# Side-chain changes in an antibody Fv against a fimbrial protein

A glutamine stood out at this site on an Enterobacterales fimbrial protein: set on a strand, it hydrogen-bonded to both chains of the starting antibody Fv.

Target: MKGWQQVMAAWLLLAGSMVQAAETTLGGVPVAVTLTNLPKITVEKPGGGWYDTVTLSNSAGSDITRYRAQVPIEVKIRNERDFRVSLMNPLVLTHETQPGLAFTTEEVAFGRDAGSLLALGTAPVDFSNPAVVGDTSMGSYLLSVLARQPLGVLGTISGNYVGQLVLMFEVKV

Starting design: VH: QVQLVQSGAEVKKPGASVKVSCKAFGYNPTLRISHWVRQAPGQGLEWVGWIDLKDDGTNYAQKFQGRVTMTRDTSISTAYMELSRLRSDDTAVYYCARSTLFFGAFIIWGQGTMVTVSS VL: DIQMTQSPSSVSASVGDRVTIACRASESITANFNWYQQRPGKAPQLLIYAAVLRDSGVPSRFSGSGSGTDFTLTINSLQPEDFATYYCQQDLRDPVTFGGGTKLEIK

Structure prediction before any mutation:
């Protein structure tokens, strides 16, 4: 057996519990995304509104233990351009019934340049909207969340994992 | 700024192998995933696979599994794609392109390498 | 595998026109979606990423929209250099897949 079938067969024969790309073992990891804003700053998904839940899933161009979400965000500020972003708390993705099982959060990244997103943490990071229309500045940004599943045999780490991402956006005056 | 420069055009007979190189100039360690994409004359884009330039992990499209091998030489900042048992429908321009772990778009591309397979 | 269906396959337009190109994914890909421009004889170049974000240096006449399964590239006020082939792409899961392309030709 060669190519795809050899990989499938060898993988199944060598390690019965090992995961193939087509069988993502943990499924999606739902993350509730909550904004905490000052009244002067509007943060939305493109076209308006906000995300209830963002699901991390195995991603193209990455190994099967990594999970990613890519989230476009629009920021609008009246009479200002500068703002800062932080996480209320570090992102934690934990198993619903086994509190010792958690994903390792590799990074929560935010920015407008695909090649140079900035890491977010509880310390604020500064940004500036690139455009102004009338009295309102605006910008489009990418939020990217990258995490790695916990170590262990798939049967022992399987189940539902959840997390909450609380973003704080503030005008920088 | 990173640039990707590929090896020159190749003419091969059916049954032969070809190894295309993709050398990076400039430094951006986040551009760590090297994809390979081919385009037959007058046709669209077809993904061949990727190699992770940090740990040599690979994933290949099913139709190339068993015929393609992707490798790297970090000492000269070069990724390679080798395609074996060539046939006439492998005639295409082969591109390398880079993405990151955080973001899957192909941010920069090589100029392409024409591989012609004819008897 | 996630199939990307791009339409139209070609379009003829004049300098100054507004053109819209559509792409549909066979399942929801959220915003794991990109647009590439390929000028004749050149490599593709990233144009729009995450469905809506312009890559650095891309003129503001290019805009992307959509989420989920239905995506659109809009080019306002076409310029001579915009006559090219445009490809959509999903980056949600391997295998990475592209649309069939849209060739934009001068009328």
């Amino acid at each position: 057996m060669k190519g795809w079938q050899q990989v499938m067969a060898a993988w199944l024969l060598l390690a019965g519990s090992m995961v193939q790309a087509a069988e993502t073992t943990l499924g999606g990891v739902p993350v509730a995304v909550t904004l905490t804003n000052l009244p002067k700053i509007t943060v939305e998904k493109p076209g308006g509104g906000w995300y209830d839940t963002v699901t991390l899933s195995n991603s193209a161009g990455s190994d099967i233990t990594r999970y990613r979400a890519q989230v476009p965000i629009e920021v609008k500020i009246r009479n200002e351009r500068d703002f800062r972003v932080s996480l209320m708390n570090p992102l934690v993705l934990t198993h619903e019934t086994q509190p010792g099982l958690a994903f390792t959060t590799e990074e929560v990244a935010f920015g407008r340049d695909a090649g140079s997103l900035l890491a977010l943490g509880t310390a604020p990071v500064d940004f500036s909207n690139p455009a102004v229309v009338g009295d309102t500045s605006m910008g489009s940004y990418l939020l990217s969340v990258l995490a790695r599943q916990p170590l262990g045999v798939l049967g022992t780490i399987s189940g539902n994992y959840v997390g909450q991402l609380v973003l704080m956006f503030e005008v920088k005056v | 700024q990173v640039q990707l420069v590929q090896s020159g055009a190749e003419v091969k007979k059916p049954g032969a192998s070809v190894k295309v190189s993709c050398k990076a100039f400039g430094y951006n360690p986040t551009l760590r995933i090297s994809h390979w994409v081919r385009q037959a004359p007058g046709q669209g884009l077809e993904w061949v696979g990727w190699i992770d330039l940090k740990d040599d992990g690979t994933n290949y499209a099913q139709k190339f599994q068993g015929r393609v091998t992707m490798t790297r030489d970090t000492s000269i900042s070069t990724a390679y794609m080798e395609l074996s048992r060539l046939r006439s429908d492998d005639t295409a321009v082969y591109y390398c392109a880079r993405s990151t772990l955080f973001f899957g778009a192909f941010i920069i591309w090589g100029q392409g390498t024409m591989v012609t397979v004819s008897s | 595998d996630i199939q990307m269906t791009q339409s139209p396959s070609s379009v003829s337009a004049s300098v100054g026109d507004r053109v819209t190109i559509a792409c549909r994914a066979s399942e929801s890909i959220t915003a794991n979606f990109n647009w590439y421009q390929q000028r004749p004889g050149k490599a593709p170049q990233l144009l729009i990423y995450a469905a809506v974000l312009r890559d650095s240096g891309v003129p503001s006449r290019f805009s992307g929209s959509g989420s989920g399964t239905d995506f659109t590239l809009t080019i306002n006020s076409l310029q001579p250099e915009d006559f090219a082939t445009y490809y959509c792409q999903q980056d949600l899961r391997d295998p990475v897949t592209f649309g069939g392309g849209t060739k934009l030709e001068i009328k």

All structures and outcomes here were computed, so each verdict reflects a predicted interface and no experiment. Antibody residues are marked heavy or light and numbered sequentially along each chain. Each variant was built on and compared with the working design, the best so far.

## 1. Light leucine 53 to isoleucine, light aspartate 94 to leucine

Light Leu53, in CDR-L2, rested against target Ser140 and Leu142. Light Asp94, in CDR-L3, touched target Ala60 and hydrogen-bonded to the Gly61 backbone. Predicted binding was greatly reduced, and no reliable pose emerged. Either the altered branching or the loss of a polar group could have been responsible.

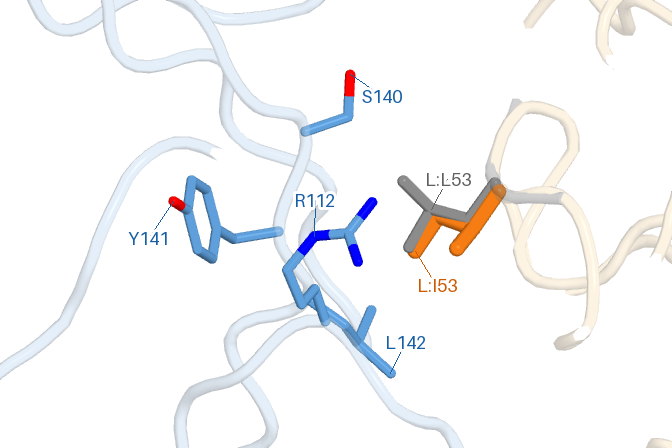
Light leucine 53 to isoleucine, overlaid on the earlier pose, with the old side chain gray, the new one orange and target Arg112, Ser140, Tyr141 and Leu142 blue. Throughout, dashed lines are the polar contacts of just the one model drawn; the text counts only contacts that most of the models share.

## 2. Light leucine 53 to valine

The leucine against target Ser140 and Leu142 was now changed alone. Predicted affinity fell sharply, leaving the complex uncertain. Valine is shorter and branches closer to the backbone, so it probably could not match leucine's reach.

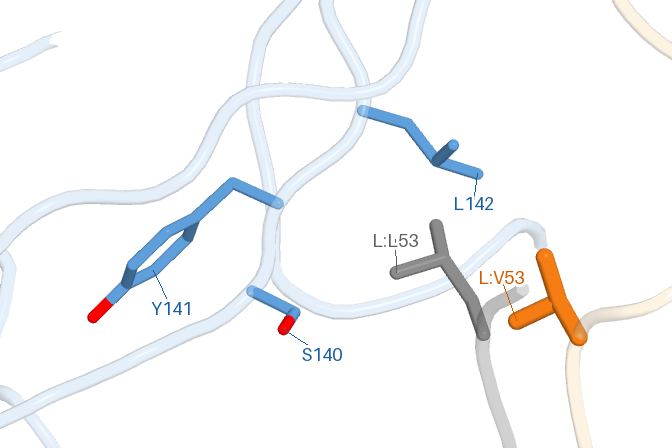
Light leucine 53 to valine, beside target Ser140, Tyr141 and Leu142.

## 3. Heavy leucine 101 to proline

In CDR-H3, heavy Leu101 lay against target Arg66 and Leu146, and its backbone hydrogen-bonded to Arg68. The variant was far inferior by the score and could not be placed with confidence. Proline may have distorted the loop while removing leucine's packing surface.

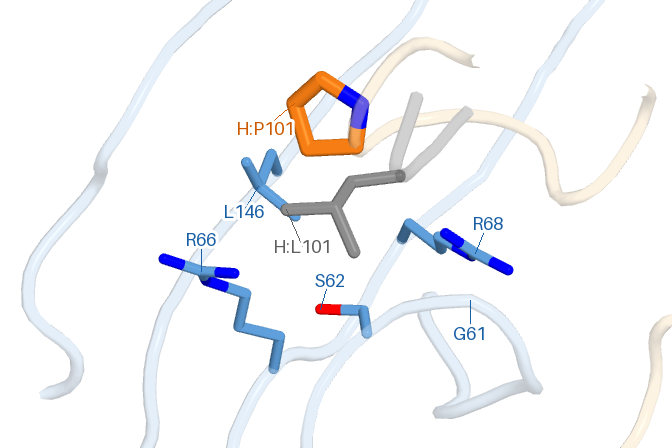
Heavy leucine 101 to proline, near target Arg66, Arg68 and Leu146.

## 4. Heavy isoleucine 33 to histidine

Heavy Ile33, in CDR-H1, covered Gly61 in a target loop. The change was predicted to weaken binding severely. No dependable pose remained, perhaps because a polar ring fitted poorly so close to the target backbone.

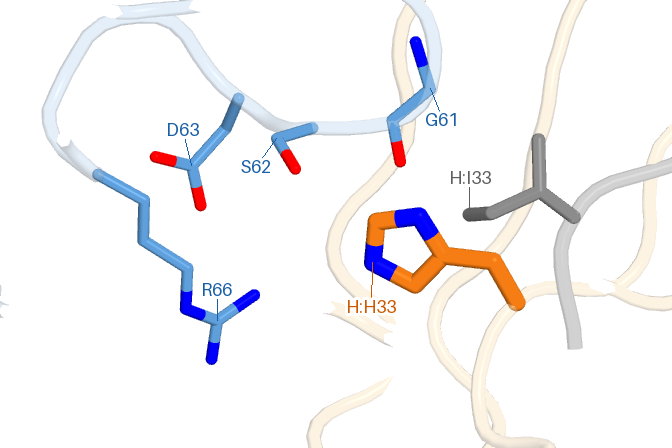
Heavy isoleucine 33 to histidine, near target Gly61, Ser62, Asp63 and Arg66.

## 5. Heavy arginine 32 to glutamine, heavy phenylalanine 102 to histidine

Heavy Arg32, in CDR-H1, held its positive charge near target Arg66. Heavy Phe102, in CDR-H3, touched target Glu107 and Leu146, with a backbone hydrogen bond to Ser144. Predicted binding was improved, and both changes entered the working design.

Heavy Gln32 made no lasting contact. Heavy His102 hydrogen-bonded to target Glu107 and Ser144, added a backbone bond to Arg68, and extended the packing to Ala109 and Leu117. Relief of charge repulsion, the new contacts or both could explain the gain.

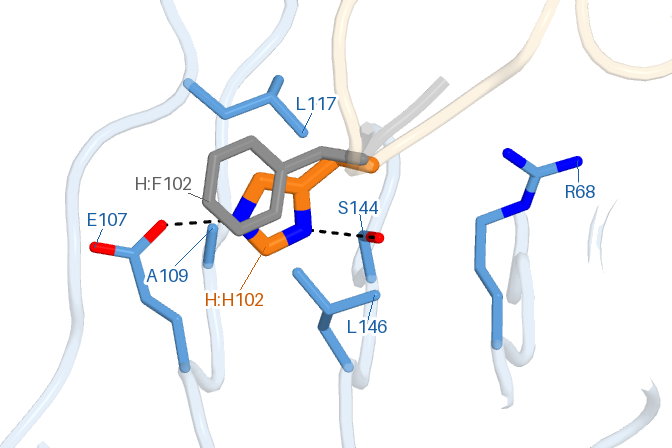
Heavy phenylalanine 102 to histidine, among target Arg68, Glu107, Ala109, Leu117, Ser144 and Leu146.

## 6. Light alanine 50 to leucine

Light Ala50, in CDR-L2, only grazed target Gln70, Pro72 and Leu142. Predicted affinity dropped steeply, with no trustworthy pose. There was probably too little room for leucine: sparse contact need not mean an empty pocket.

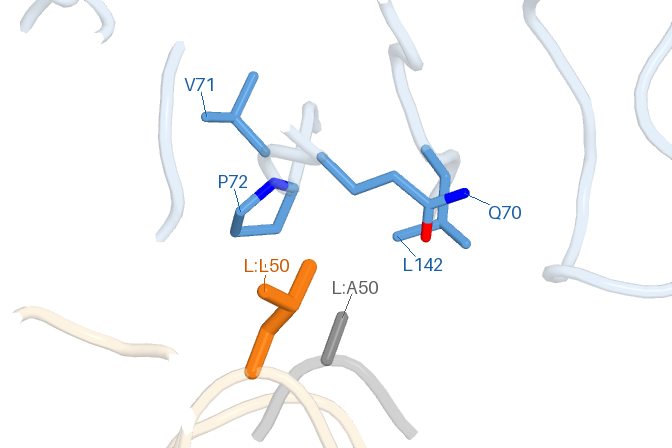
Light alanine 50 to leucine, facing target Gln70, Val71, Pro72 and Leu142.

## 7. Light tyrosine 49 to arginine, light leucine 53 to tyrosine

Light Tyr49, a framework residue, hydrogen-bonded to the backbone of target Arg112 and leaned on Ala114. Light Leu53 touched target Ser140, Tyr141 and Leu142. Together the changes greatly reduced predicted binding. The pose was unresolved, so neither can be singled out, though a positive charge near target Arg112 may have contributed.

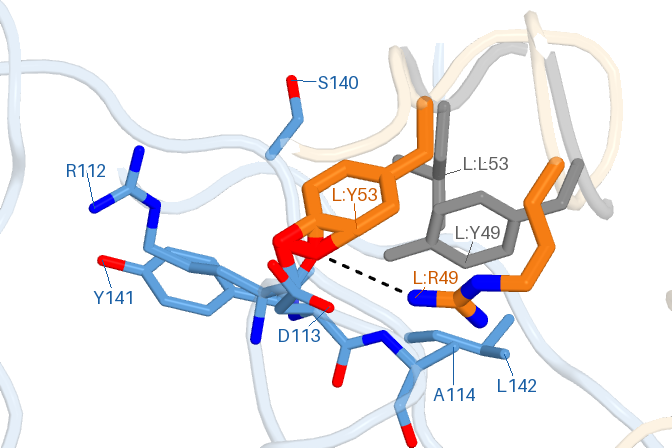
Light tyrosine 49 to arginine and leucine 53 to tyrosine, near target Arg112, Ala114, Ser140, Tyr141 and Leu142.

## 8. Light valine 52 to glutamate

Light Val52, in CDR-L2, brushed target Pro46 and Pro72. Predicted binding was essentially unchanged, and valine stayed. The glutamate found no stable partner, while contacts elsewhere were both gained and lost. This position probably lay near enough to the rim to leave a charge in solvent.

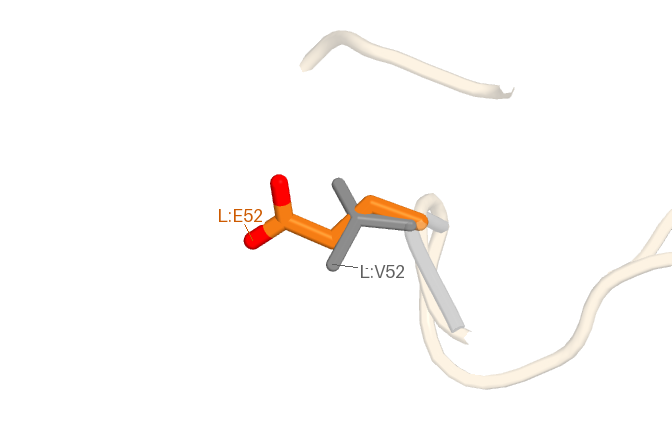
Light valine 52 to glutamate, with the old binder overlaid on the new pose and no target residue close enough to draw.

## 9. Heavy histidine 102 to valine

Heavy His102 hydrogen-bonded to target Glu107 and Ser144 amid Ala109, Leu117 and Leu146. This variant was far inferior by the score and gave no convincing pose. Valine was probably too short, or branched too near the backbone, to fill the site.

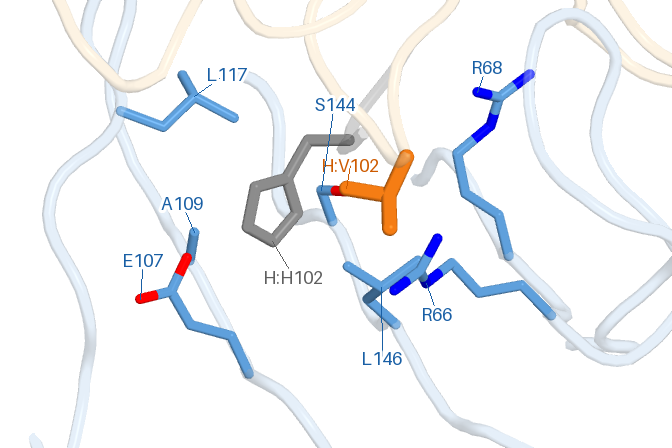
Heavy histidine 102 to valine, overlaid on the earlier pose near target Glu107, Ala109, Ser144 and Leu146.

## 10. Heavy histidine 102 to tyrosine

The same histidine, bonded to target Glu107 and Ser144, gave way to a larger ring. Predicted affinity fell. Tyrosine kept the backbone bonds and a hydrogen bond to target Glu107, but lost packing against Ala109, Leu117, Ser144 and Leu146. Its bulk probably prevented it from seating fully.

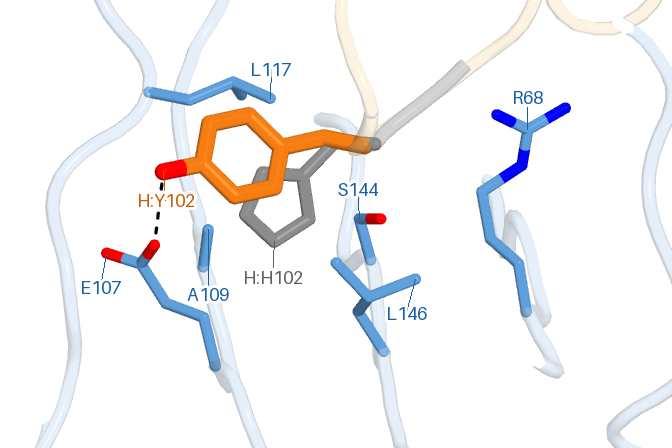
Heavy histidine 102 to tyrosine, near target Glu107, Ala109, Leu117, Ser144 and Leu146.

## 11. Light alanine 31 to tyrosine

Light Ala31, in CDR-L1, touched only target Pro72. The change was predicted to strengthen binding greatly and joined the working design.

The tyrosine spanned target Pro46, Tyr51 and Pro72. Aromatic rings pack well against prolines and other aromatics, so covering this patch likely drove the gain. Among the shifts nearby, light Leu53 reached target Pro72, and light Asp91 gained a hydrogen bond to target Gln70 as heavy Phe103 lost contact with it.

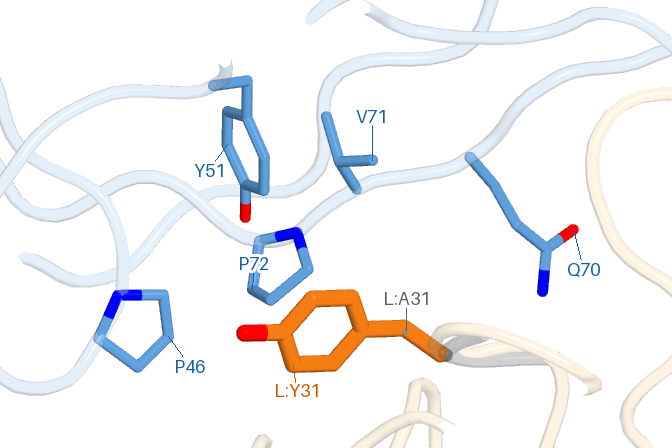
Light alanine 31 to tyrosine, beside target Pro46, Tyr51 and Pro72.

## 12. Heavy leucine 101 to valine, light aspartate 91 to arginine

Heavy Leu101 contacted target Arg66 and Leu146. Light Asp91, in CDR-L3, hydrogen-bonded to target Gln70 and, through its backbone, to Arg68. Predicted binding was reduced.

Heavy Val101 kept its backbone bond to target Arg68 but lost the packing. Light Arg91 lost both bonds and brought a like charge near target Arg68. Either could have been costly.

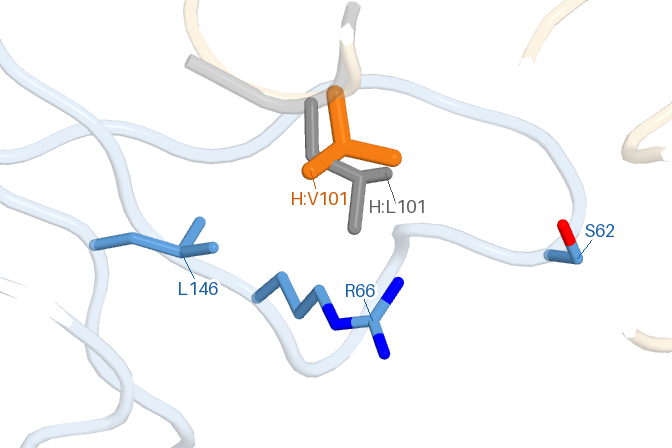
Heavy leucine 101 to valine, near target Ser62, Arg66 and Leu146.

## 13. Heavy leucine 101 to glutamate, light serine 28 to tyrosine

Heavy Leu101 again started against target Arg66 and Leu146, whereas light Ser28, in CDR-L1, had no regular partner. The pair was inferior by the score.

Heavy Glu101 formed a salt bridge with target Arg66 and still touched Leu146, but sat close to Glu107. Repulsion and the cost of burying a charge may have outweighed the bridge. Light Tyr28 made no steady contact, although an indirect effect remains possible.

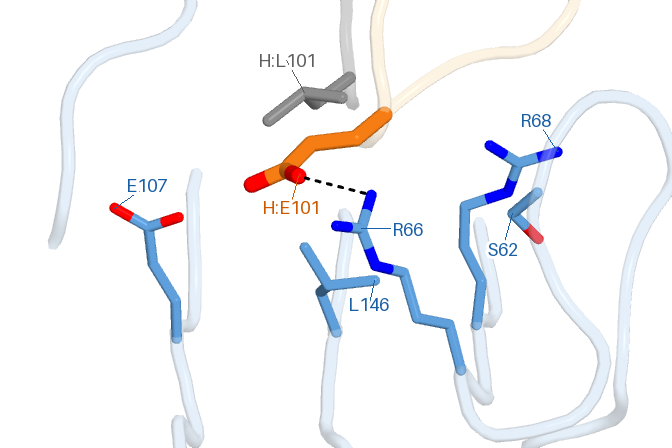
Heavy leucine 101 to glutamate, near target Arg66, Arg68, Glu107 and Leu146.

## 14. Heavy histidine 35 to asparagine

Heavy His35, in CDR-H1, had only glancing contact with target Gly61. Predicted affinity stayed about level, and histidine was retained. Asparagine did not engage the target, suggesting that the original contact mattered little.

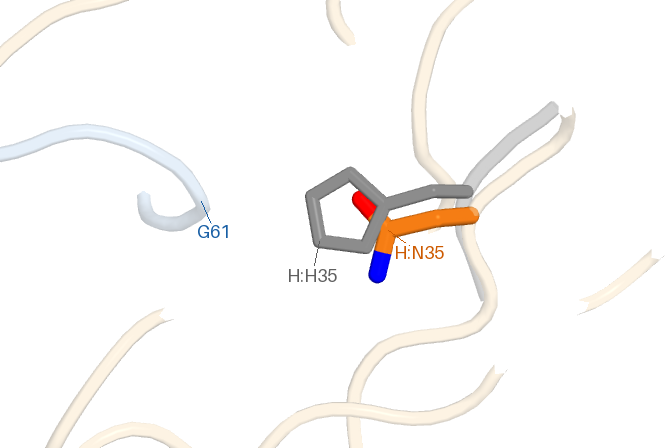
Heavy histidine 35 to asparagine, near target Gly61.

## 15. Heavy histidine 102 to tyrosine, light leucine 53 to tyrosine

Heavy His102 occupied the site around target Glu107 and Ser144, while light Leu53 met target Pro72, Ser140 and Leu142. Predicted binding was sharply reduced.

Heavy Tyr102 retained only target Leu117 and Ser144. Light Tyr53 gained hydrogen bonds to target Glu74 and the backbones of Ile73 and Tyr141, but left Leu142. The added bonds apparently could not offset the contacts lost at the two positions.

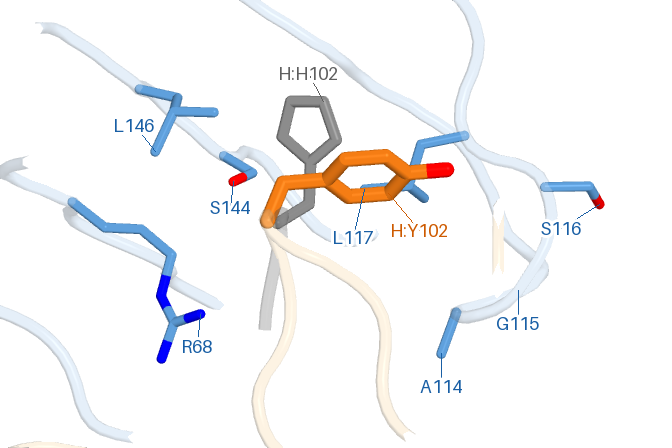
Heavy histidine 102 to tyrosine, near target Arg68, Leu117, Ser144 and Leu146.

## 16. Heavy histidine 102 to leucine

Heavy His102 still combined packing with hydrogen bonds to target Glu107 and Ser144. With leucine, predicted affinity rose, and the change was kept.

Leucine nestled against target Glu107, Ala109, Ser144 and Leu146 and preserved the backbone bond to Ser144. Heavy Phe103 regained target Gln70, and light Tyr49 reached target Leu142. Given the valine and tyrosine results, shape probably mattered more than side-chain hydrogen bonds, and leucine may have been easier to bury than histidine.

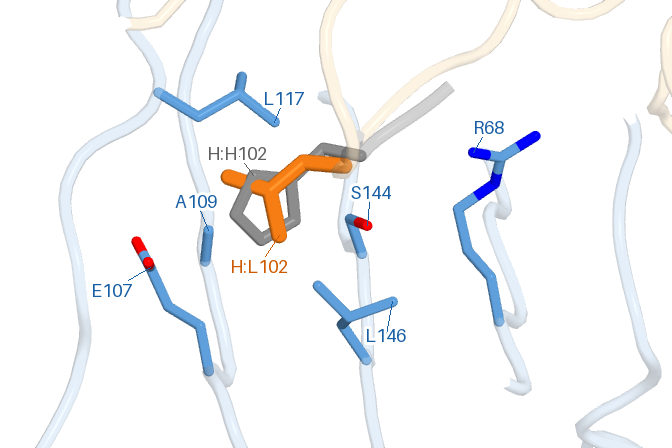
Heavy histidine 102 to leucine, among target Glu107, Ala109, Ser144 and Leu146.

## The final design and what the predictions favor

Variant 16 was the best overall and far superior to the start by the score. It carried heavy Gln32, heavy Leu102 and light Tyr31.

Final design: VH: QVQLVQSGAEVKKPGASVKVSCKAFGYNPTLQISHWVRQAPGQGLEWVGWIDLKDDGTNYAQKFQGRVTMTRDTSISTAYMELSRLRSDDTAVYYCARSTLLFGAFIIWGQGTMVTVSS VL: DIQMTQSPSSVSASVGDRVTIACRASESITYNFNWYQQRPGKAPQLLIYAAVLRDSGVPSRFSGSGSGTDFTLTINSLQPEDFATYYCQQDLRDPVTFGGGTKLEIK

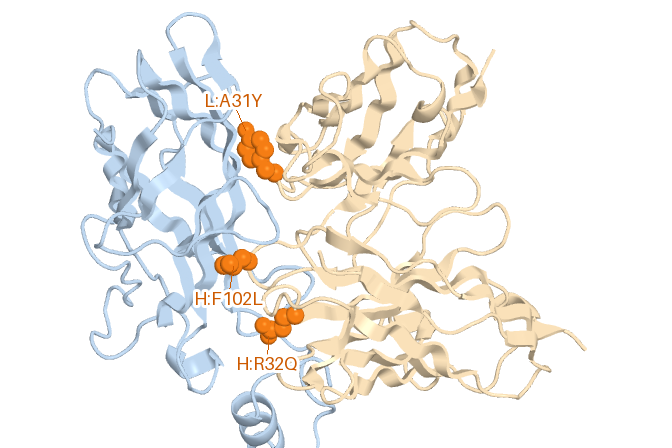
The final complex, with the target pale blue, the binder pale orange and side chains that differ from the start as orange spheres.

The predictions favor a hydrophobic CDR-H3 against the target strands: heavy Leu101 on target Arg66, heavy Leu102 among target Glu107, Ala109, Ser144 and Leu146, and heavy Phe103, which was never varied, on target Gln70, Ala114 and Leu142. They also favor an aromatic ring at light 31 over the target's prolines, leucine at light 53 and a small residue at light 50. Heavy Ile33 and light Asp94 met the target's Gly61 loop, while light Tyr49 and Asp91 supplied further hydrogen bonds. A neutral heavy 32 may help, though it was never tested alone.

The predictions argue against valine at heavy 102 or light 53, tyrosine at heavy 102, proline at heavy 101, histidine at heavy 33 and extra bulk at light 50. Paired changes also suggest avoiding like charges beside target Arg66, Arg68 and Glu107.